# Fitting a nanobody to CheW

A tyrosine sits on one strand of CheW, its ring sharing a patch of surface with leucine and methionine side chains and an aspartate close by. That patch is our site, and the target is the chemotaxis protein CheW from a Methylobacteriaceae bacterium.

The target sequence: MLFLLFRLGDDCYALDCARVVEILPLLAIKKMLQAPPGIAGMLNYHGSLVPIVDLSEVALGRPAEARLSTRIVLARHGEEGREPTLFGMIAENATETLRCEPADFEFREGASNAHPGPLLAGPHGPVQRMDISGLLPASVNAFLSGQPAVR

The starting nanobody: QVQLVETGGGLVQAGGSLRLSCAASGRTFSNSTMAWFRQAPGTEREFVALINRGGRTRYADSVKGRFVISRDNDKNMAYLQMNSLKSEDTAIYYCGAQPVPINVTNPNPDFYDYWGQGTQVTVSS

Computed backbone of the complex, before any changes:
């Protein structure tokens, strides 16, 4: 399986690429009035407006740093039994992938407080496996699900 | 689903101490970031302290060195030890929870999905 590596502060995560559509450079995003915190705005992707979440804003309470390694990860969002929608995530240091099996992740005693959930030995230290479906707060998921597609 | 109940509020003289407790029910406590916020009349809800699932803490500048947040995952409890209390600490204190698998250190109340009903803390001079 293929995983995208990215960082939130000092923590490294491995995102399952199964629902990733494309990885883009950090493009200009049109800000939205009245969008909840964590929503950076809208991106025009092939004529459709796509909502963009700032993962650093969600996790850390600050915007992602605008570096060459910061990327927009386009992915499909949706619950089982619903039509999936397209959204983007701004992720820091989103430049490496890791090929491994899900069983290669393991729980580690003594480190659980620093790296909650299954861990994998990555190229730069331990990484935590993440799925898109469990990644975002319920309030952000509700916004993404309630946002109509705009052509 | 997480349900939160705060206890331990009350009236205390300036310079005194209180310990707030937040009892959580539901299967996701050990995976949650727990936070305390407070709100005085006529103000917005203000961040006080958080402890994420990994045990990393963050404090508002106004309470650093006086307040200590902790958690007990076996009892599904979060605690706020408040020392050297001042009259400006008077507020309703709310426990908040964010049950996502990433390490949250976000002080913005809008990122917390679950809330208790609050407990009153009154500091008299």
């Amino acid at each position: 399986m293929l995983f995208l590596l990215f960082r939130l502060g000092d923590d490294c995560y491995a995102l399952d690429c199964a629902r990733v559509v494309e990885i883009l450079p950090l493009l200009a995003i049109k800000k939205m009035l009245q969008a909840p915190p964590g929503i950076a705005g809208m991106l025009n992707y092939h004529g459709s407006l796509v909502p963009i979440v700032d993962l650093s804003e969600v996790a850390l309470g600050r915007p992602a740093e605008a570096r060459l390694s910061t990327r927009i990860v386009l992915a499909r969002h949706g619950e089982e039994g619903r039509e999936p929608t397209l959204f983007g995530m701004i992720a820091e240091n989103a430049t490496e992938t890791l090929r491994c099996e899900p069983a290669d992740f393991e729980f580690r005693e003594g480190a659980s407080n620093a790296h909650p959930g299954p861990l994998l030995a990555g190229p730069h230290g331990p990484v935590q496996r993440m799925d898109i479906s469990g990644l975002l707060p319920a309030s952000v998921n509700a916004f993404l699900s309630g946002q109509p597609a705009v052509r | 689903q997480v349900q939160l109940v705060e206890t331990g509020g009350g009236l205390v003289q300036a310079g005194g101490s209180l310990r707030l407790s937040c009892a959580a029910s539901g299967r996701t406590f050990s995976n949650s970031t727990m936070a305390w916020f407070r709100q005085a009349p006529g103000t917005e809800r203000e961040f006080v302290a958080l402890i994420n699932r990994g045990g990393r803490t963050r404090y508002a500048d106004s309470v650093k060195g006086r307040f200590v947040i902790s958690r007990d995952n076996d009892k599904n409890m979060a605690y706020l030890q408040m020392n050297s209390l001042k009259s400006e600490d008077t507020a309703i204190y709310y426990c908040g929870a964010q049950p996502v698998p990433i390490n949250v250190t976000n002080p913005n109340p809008d990122f917390y999905d679950y809330w208790g009903q609050g407990t009153q803390v009154t500091v008299s001079s």

All the structures here are computed, and every change in binding is a model's prediction, with nothing measured. Residues are numbered sequentially along each chain, without an antibody numbering scheme. Each candidate carries mutations in the nanobody and is compared with the parent, the best design so far.

## CDR3 and the hydrophobic patch

What does I102→F do to binding? The prediction is that it improves. In the nanobody's CDR3 loop, I102 rests against CheW's L8, Y13, A59 and M130. Phenylalanine keeps those neighbors and also reaches V58 and L135, although the binder's N103 stops packing against the target's D11. The broad ring probably fills this greasy hollow more completely. This candidate becomes the parent.

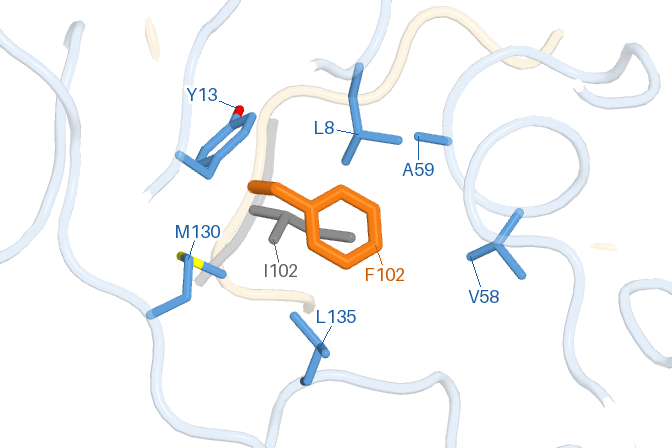
I102→F near CheW's L8, Y13, M130 and L135, with the old side chain in gray, the new one in orange and target residues in blue. Throughout, dashed lines are the polar contacts of just the one model drawn; the description keeps to bonds found in a majority of the models.

Is V100→I positive, negative or neutral for affinity? Positive, the model suggests. Valine leans on CheW's P137, while isoleucine, one carbon larger, lies along L135 and L136 as well. Nearby, the binder's F102 trades the target's V58 for F6 and L55, and N103 packs against D11 again. The extra carbon seems to help seat the whole loop, and I100 joins F102 in the parent.

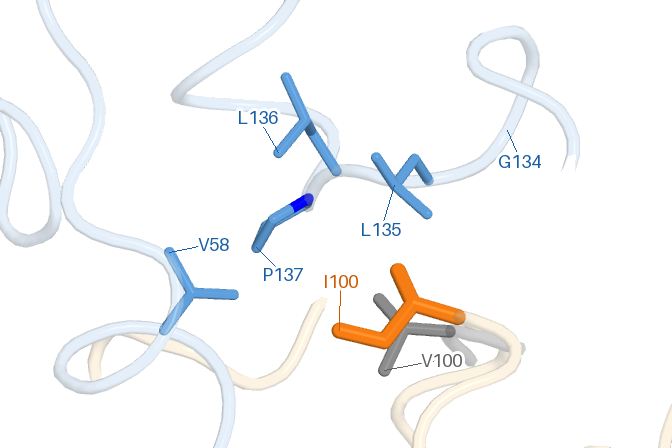
V100→I beside CheW's L135, L136 and P137.

Would D110→A make a stronger or a weaker binder? Neither; it is predicted to be equivalent. Further along CDR3, aspartate and alanine both rest on CheW's P37. A proline ring offers a carboxylate no charged partner, which may be why the acid is dispensable. The parent keeps D110.

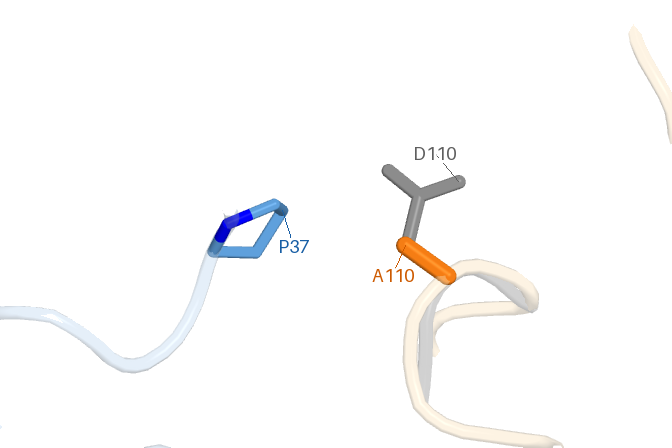
D110→A next to CheW's P37.

Does binding rise with I100→V, F102→I and T105→I together? No, it falls sharply in the prediction. V100 only grazes the target's L135 to P137 stretch, and I102 gives up F6, L55 and A59. I105 keeps threonine's backbone hydrogen bond to CheW's A59 and adds contact with L60. Undoing both earlier gains is the likely cost, though the effect of I105 cannot be separated out. The parent stands.

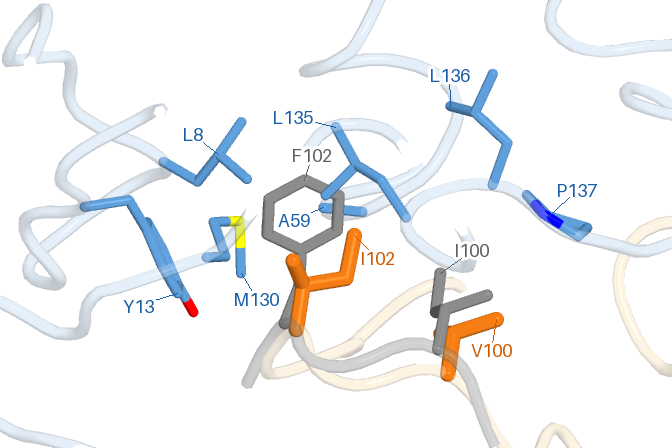
I100→V and F102→I among CheW's L8, Y13, M130, L135 and P137.

## Around the target's D11

How does binding respond to G54→R? It is predicted to be unchanged. This CDR2 glycine just brushes CheW's A114, whereas arginine reaches D11 and forms a salt bridge. An exposed ion pair often gains little over the same charges surrounded by water, which could explain the result. The mutation is not kept.

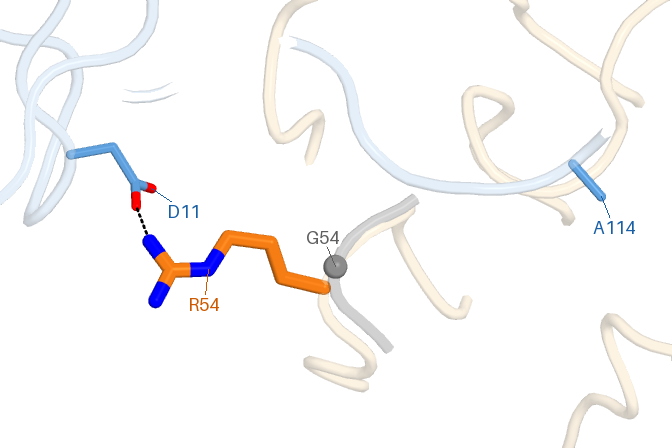
G54→R with CheW's D11 and A114.

Do S30→Y, R56→I and N103→M add up to a plus or a minus for affinity? Most likely neither, by the model's estimate. In CDR1, S30 skims CheW's P116, and tyrosine finds no lasting partner. In CDR2, I56 loses the salt bridge that the parent's R56 makes with the target's D10. M103 gives up asparagine's hydrogen bond to D11, but packs against D11 and H115 and keeps the backbone bond to Y13. The lost polar contacts look replaceable, unless gains and losses are cancelling. The parent is unchanged.

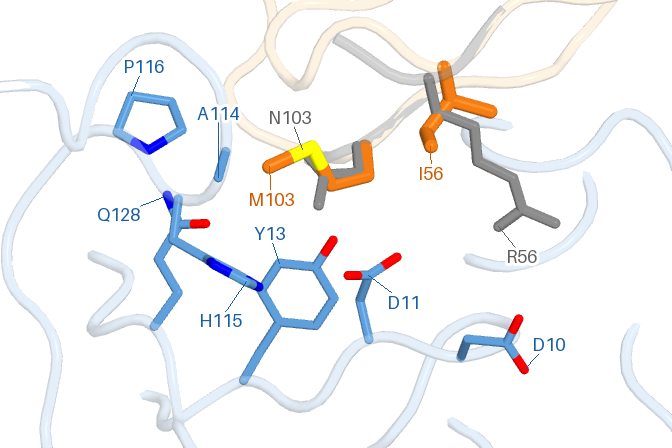
N103→M and R56→I near CheW's D10, D11, Y13 and H115.

## The rim near the target's prolines

Is the Q98→M candidate stronger or weaker? It appears equivalent in the model. At the base of CDR3, glutamine hardly reaches CheW's P137, and methionine makes an equally faint contact with V58. The binder's F111 picks up P137, but position 98 itself seems too peripheral for this swap to register. Q98 stays.

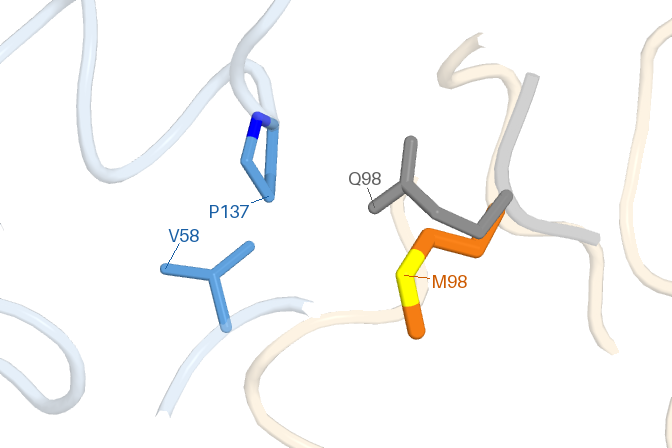
Q98→M with CheW's V58 and P137.

Does D110→K raise binding? No, predicted binding drops steeply. Lysine still rests on CheW's P37, but the binder's I100 loses its hold on L135, L136 and P137, even as V104 and N106 gain contacts elsewhere. Since alanine is tolerated here, the missing acid is an unlikely cause. The positive charge may instead shift how the loop sits, and the candidate is dropped.

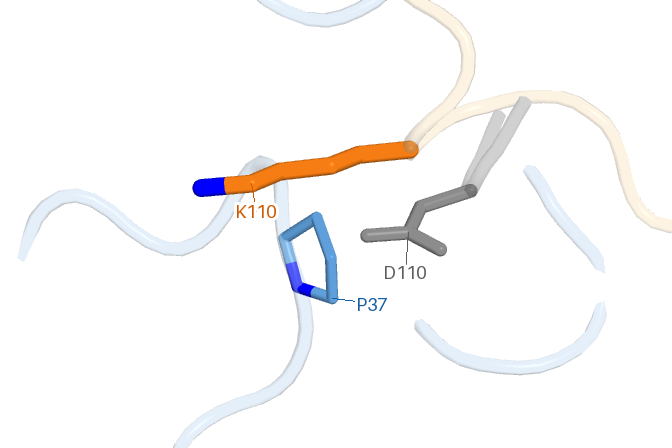
D110→K beside CheW's P37.

What is the effect of D110→E? Computed binding is unchanged. Glutamate preserves the negative charge and the contact with CheW's P37. A somewhat longer side chain apparently fits here but gains nothing, so the parent keeps its aspartate.

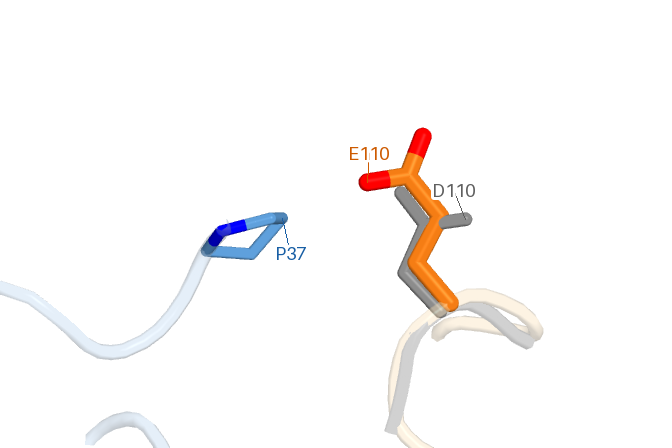
D110→E beside CheW's P37.

Does R53→K help or hurt affinity? Most likely neither, according to the prediction. This CDR2 arginine lies against CheW's P116 and hydrogen bonds to its backbone. Lysine keeps the packing and bonds to the target's Q128 instead. That looks like an even trade between long, basic side chains, and R53 remains.

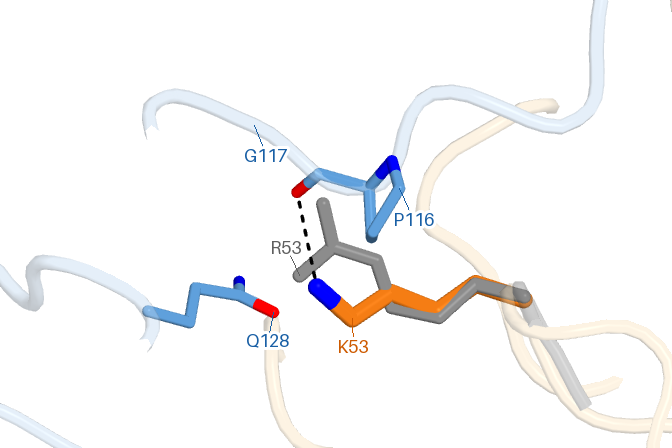
R53→K near CheW's P116, G117 and Q128.

Would Q98→R, T105→I and D110→L make a stronger or a weaker candidate? Much weaker, the model indicates. R98 bonds to the backbone of CheW's L135 and L136 and packs on P137. I105 adds contact with L60, and L110 stays on P37. Meanwhile the binder's I100 loses L136 and P137, and P101 loses M130. Arginine may be competing with I100 for the same surface, but no mutation here is tested alone. None is carried forward.

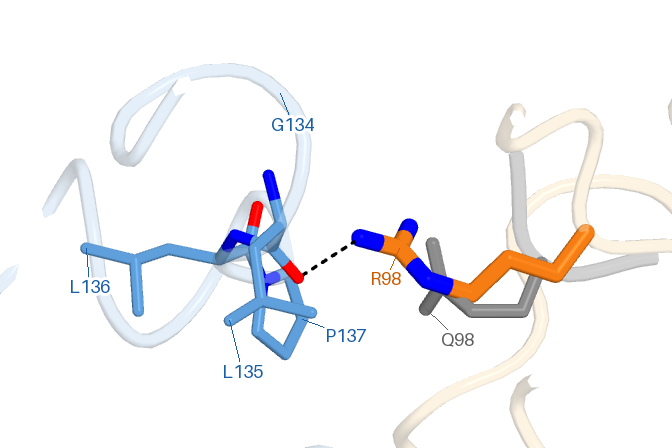
Q98→R along CheW's G134, L135, L136 and P137.

## The center of the site and its supports

Does binding go up with R58→G, F102→Y and D110→I? No, it is predicted to fall a long way. G58 loses the binder's faint CDR2 contact with CheW's L60, while I110 touches S139 as well as P37. Y102 retains the target's Y13, M130 and L135 but loses F6, L8, L55 and A59. A hydroxyl is costly to bury among hydrocarbons, which makes tyrosine a plausible but unproven culprit. The parent stands.

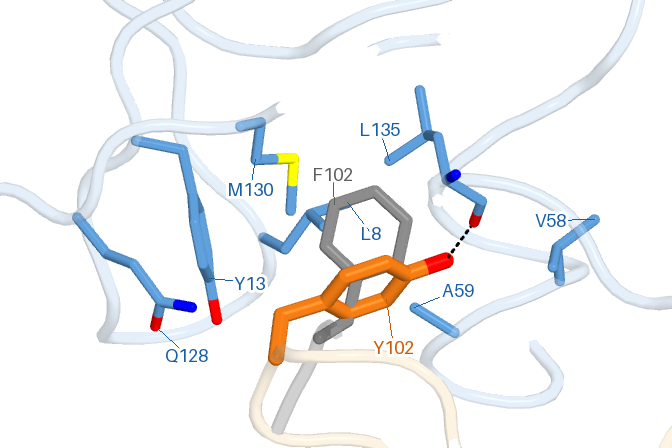
F102→Y among CheW's L8, Y13, A59, M130 and L135.

What happens to binding with N103→G? It is severely impaired in the model. Glycine keeps the backbone bond to CheW's Y13 but has no side chain to pack against D11 or hydrogen bond to it. The binder's I100 also loses L135, and V104 loses A59. Because the candidate carrying M103 holds level, the need may be for a side chain that meets D11 and steadies the loop, more than for that particular hydrogen bond. N103 stays.

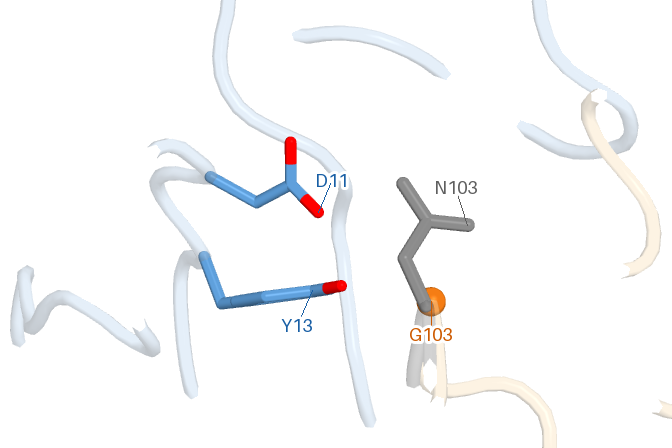
N103→G beside CheW's D11 and Y13.

Is I100→Y positive or negative for affinity? Strongly negative, the prediction says. Tyrosine touches CheW's L136 and P137 but misses L135. Elsewhere, the binder's N103 lets go of D11 and D113 loses its backbone bond to A138, losses that a few new contacts apparently fail to offset. If valine is a little small for this spot, tyrosine seems too large, and the parent keeps isoleucine.

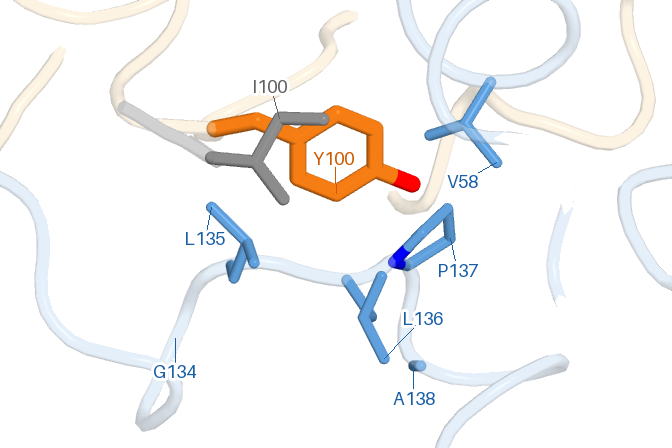
I100→Y against CheW's L135, L136, P137 and A138.

Do R56→N, F102→I and N106→V give a stronger or a weaker binder? A far weaker one is predicted, and the model cannot place it on the target with confidence. In the parent, R56 pairs with CheW's D10, F102 fills the hollow, and N106 hydrogen bonds to the backbone of E57 and V58, which valine's side chain cannot do. Weakening several anchors at once may be too much, but there are no reliable new contacts to check. The candidate is set aside.

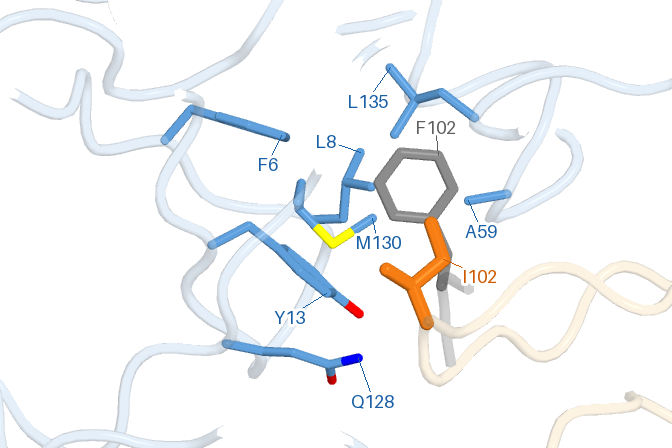
F102→I, with the variant laid onto the parent's pose, near CheW's F6, L8, Y13, M130 and L135.

## CDR2 and the flanks of CDR3

Does binding increase with R53→L, G54→I and I100→V? No, the modelled binding falls heavily. L53 loses arginine's hydrogen bond and packing at CheW's P116, and I54 only skims D11, A114 and P116. V100 holds just P137, while the binder's F102 slips from F6 and L55. This reverses much of what isoleucine brought, although the CDR2 mutations may share the blame. The parent is retained.

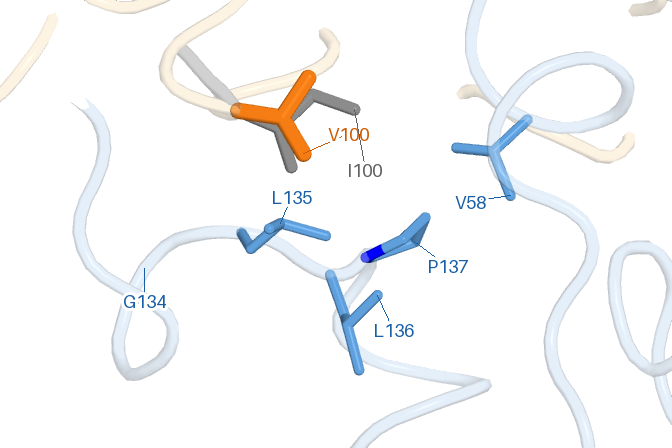
I100→V near CheW's L135, L136 and P137.

How does binding change with G54→S, Q98→M and D110→A? It is predicted to improve. S54 has no steady partner, where glycine brushed CheW's A114. M98 grazes V58 instead of P137, and A110 stays on P37. The binder's F111 gains the target's P137 and loses E57. M98 and A110 are each neutral alone, serine is never tested alone, and the contacts do not clearly explain the gain. All three mutations are carried forward.

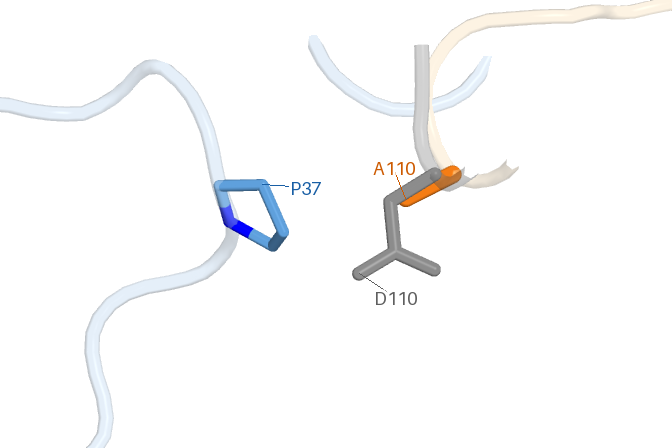
D110→A against CheW's P37.

## What CheW asks of a binder

That candidate is the best overall. It carries G54→S, Q98→M, V100→I, I102→F and D110→A, has a confidently modelled interface, and is predicted to bind far better than the starting nanobody.

Its sequence: QVQLVETGGGLVQAGGSLRLSCAASGRTFSNSTMAWFRQAPGTEREFVALINRSGRTRYADSVKGRFVISRDNDKNMAYLQMNSLKSEDTAIYYCGAMPIPFNVTNPNPAFYDYWGQGTQVTVSS

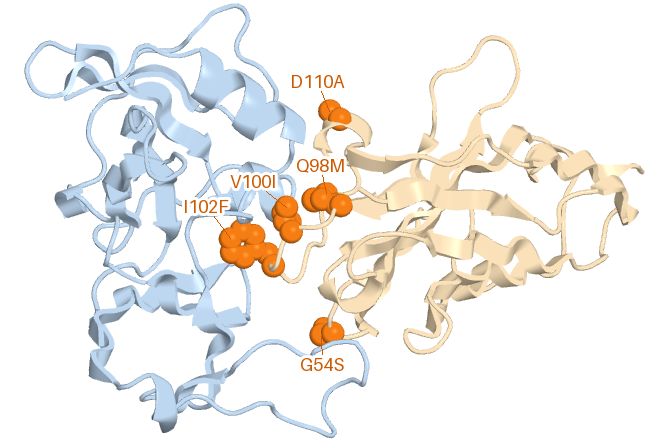
The final complex, with CheW in pale blue, the nanobody in pale orange and the side chains that differ from the start as orange spheres.

The predictions favor an interface carried by CDR3. Binder position 102 does best with phenylalanine, in the hollow lined by CheW's F6, L8, Y13, L55, A59, M130 and L135. Position 100 favors isoleucine, sized to lie along the target's L135 to P137. Position 103 needs a side chain that meets D11, with asparagine retained and methionine apparently tolerated. The binder's T105 and N106 bond to the target backbone from E57 to A59, and F111 covers P37 and P137, though these residues are never varied alone.

The edges are more forgiving: position 110 accepts alanine or an acid, position 53 accepts either arginine or lysine, and an added salt bridge from position 54 brings no predicted gain. The predictions argue against lysine at 110, glycine at 103, and tyrosine or a return to valine at 100. They also disfavor isoleucine at 102 and, less certainly, tyrosine there. Above all, they favor keeping I100 and F102 seated, since new contacts elsewhere repeatedly fail to make up for loosening them.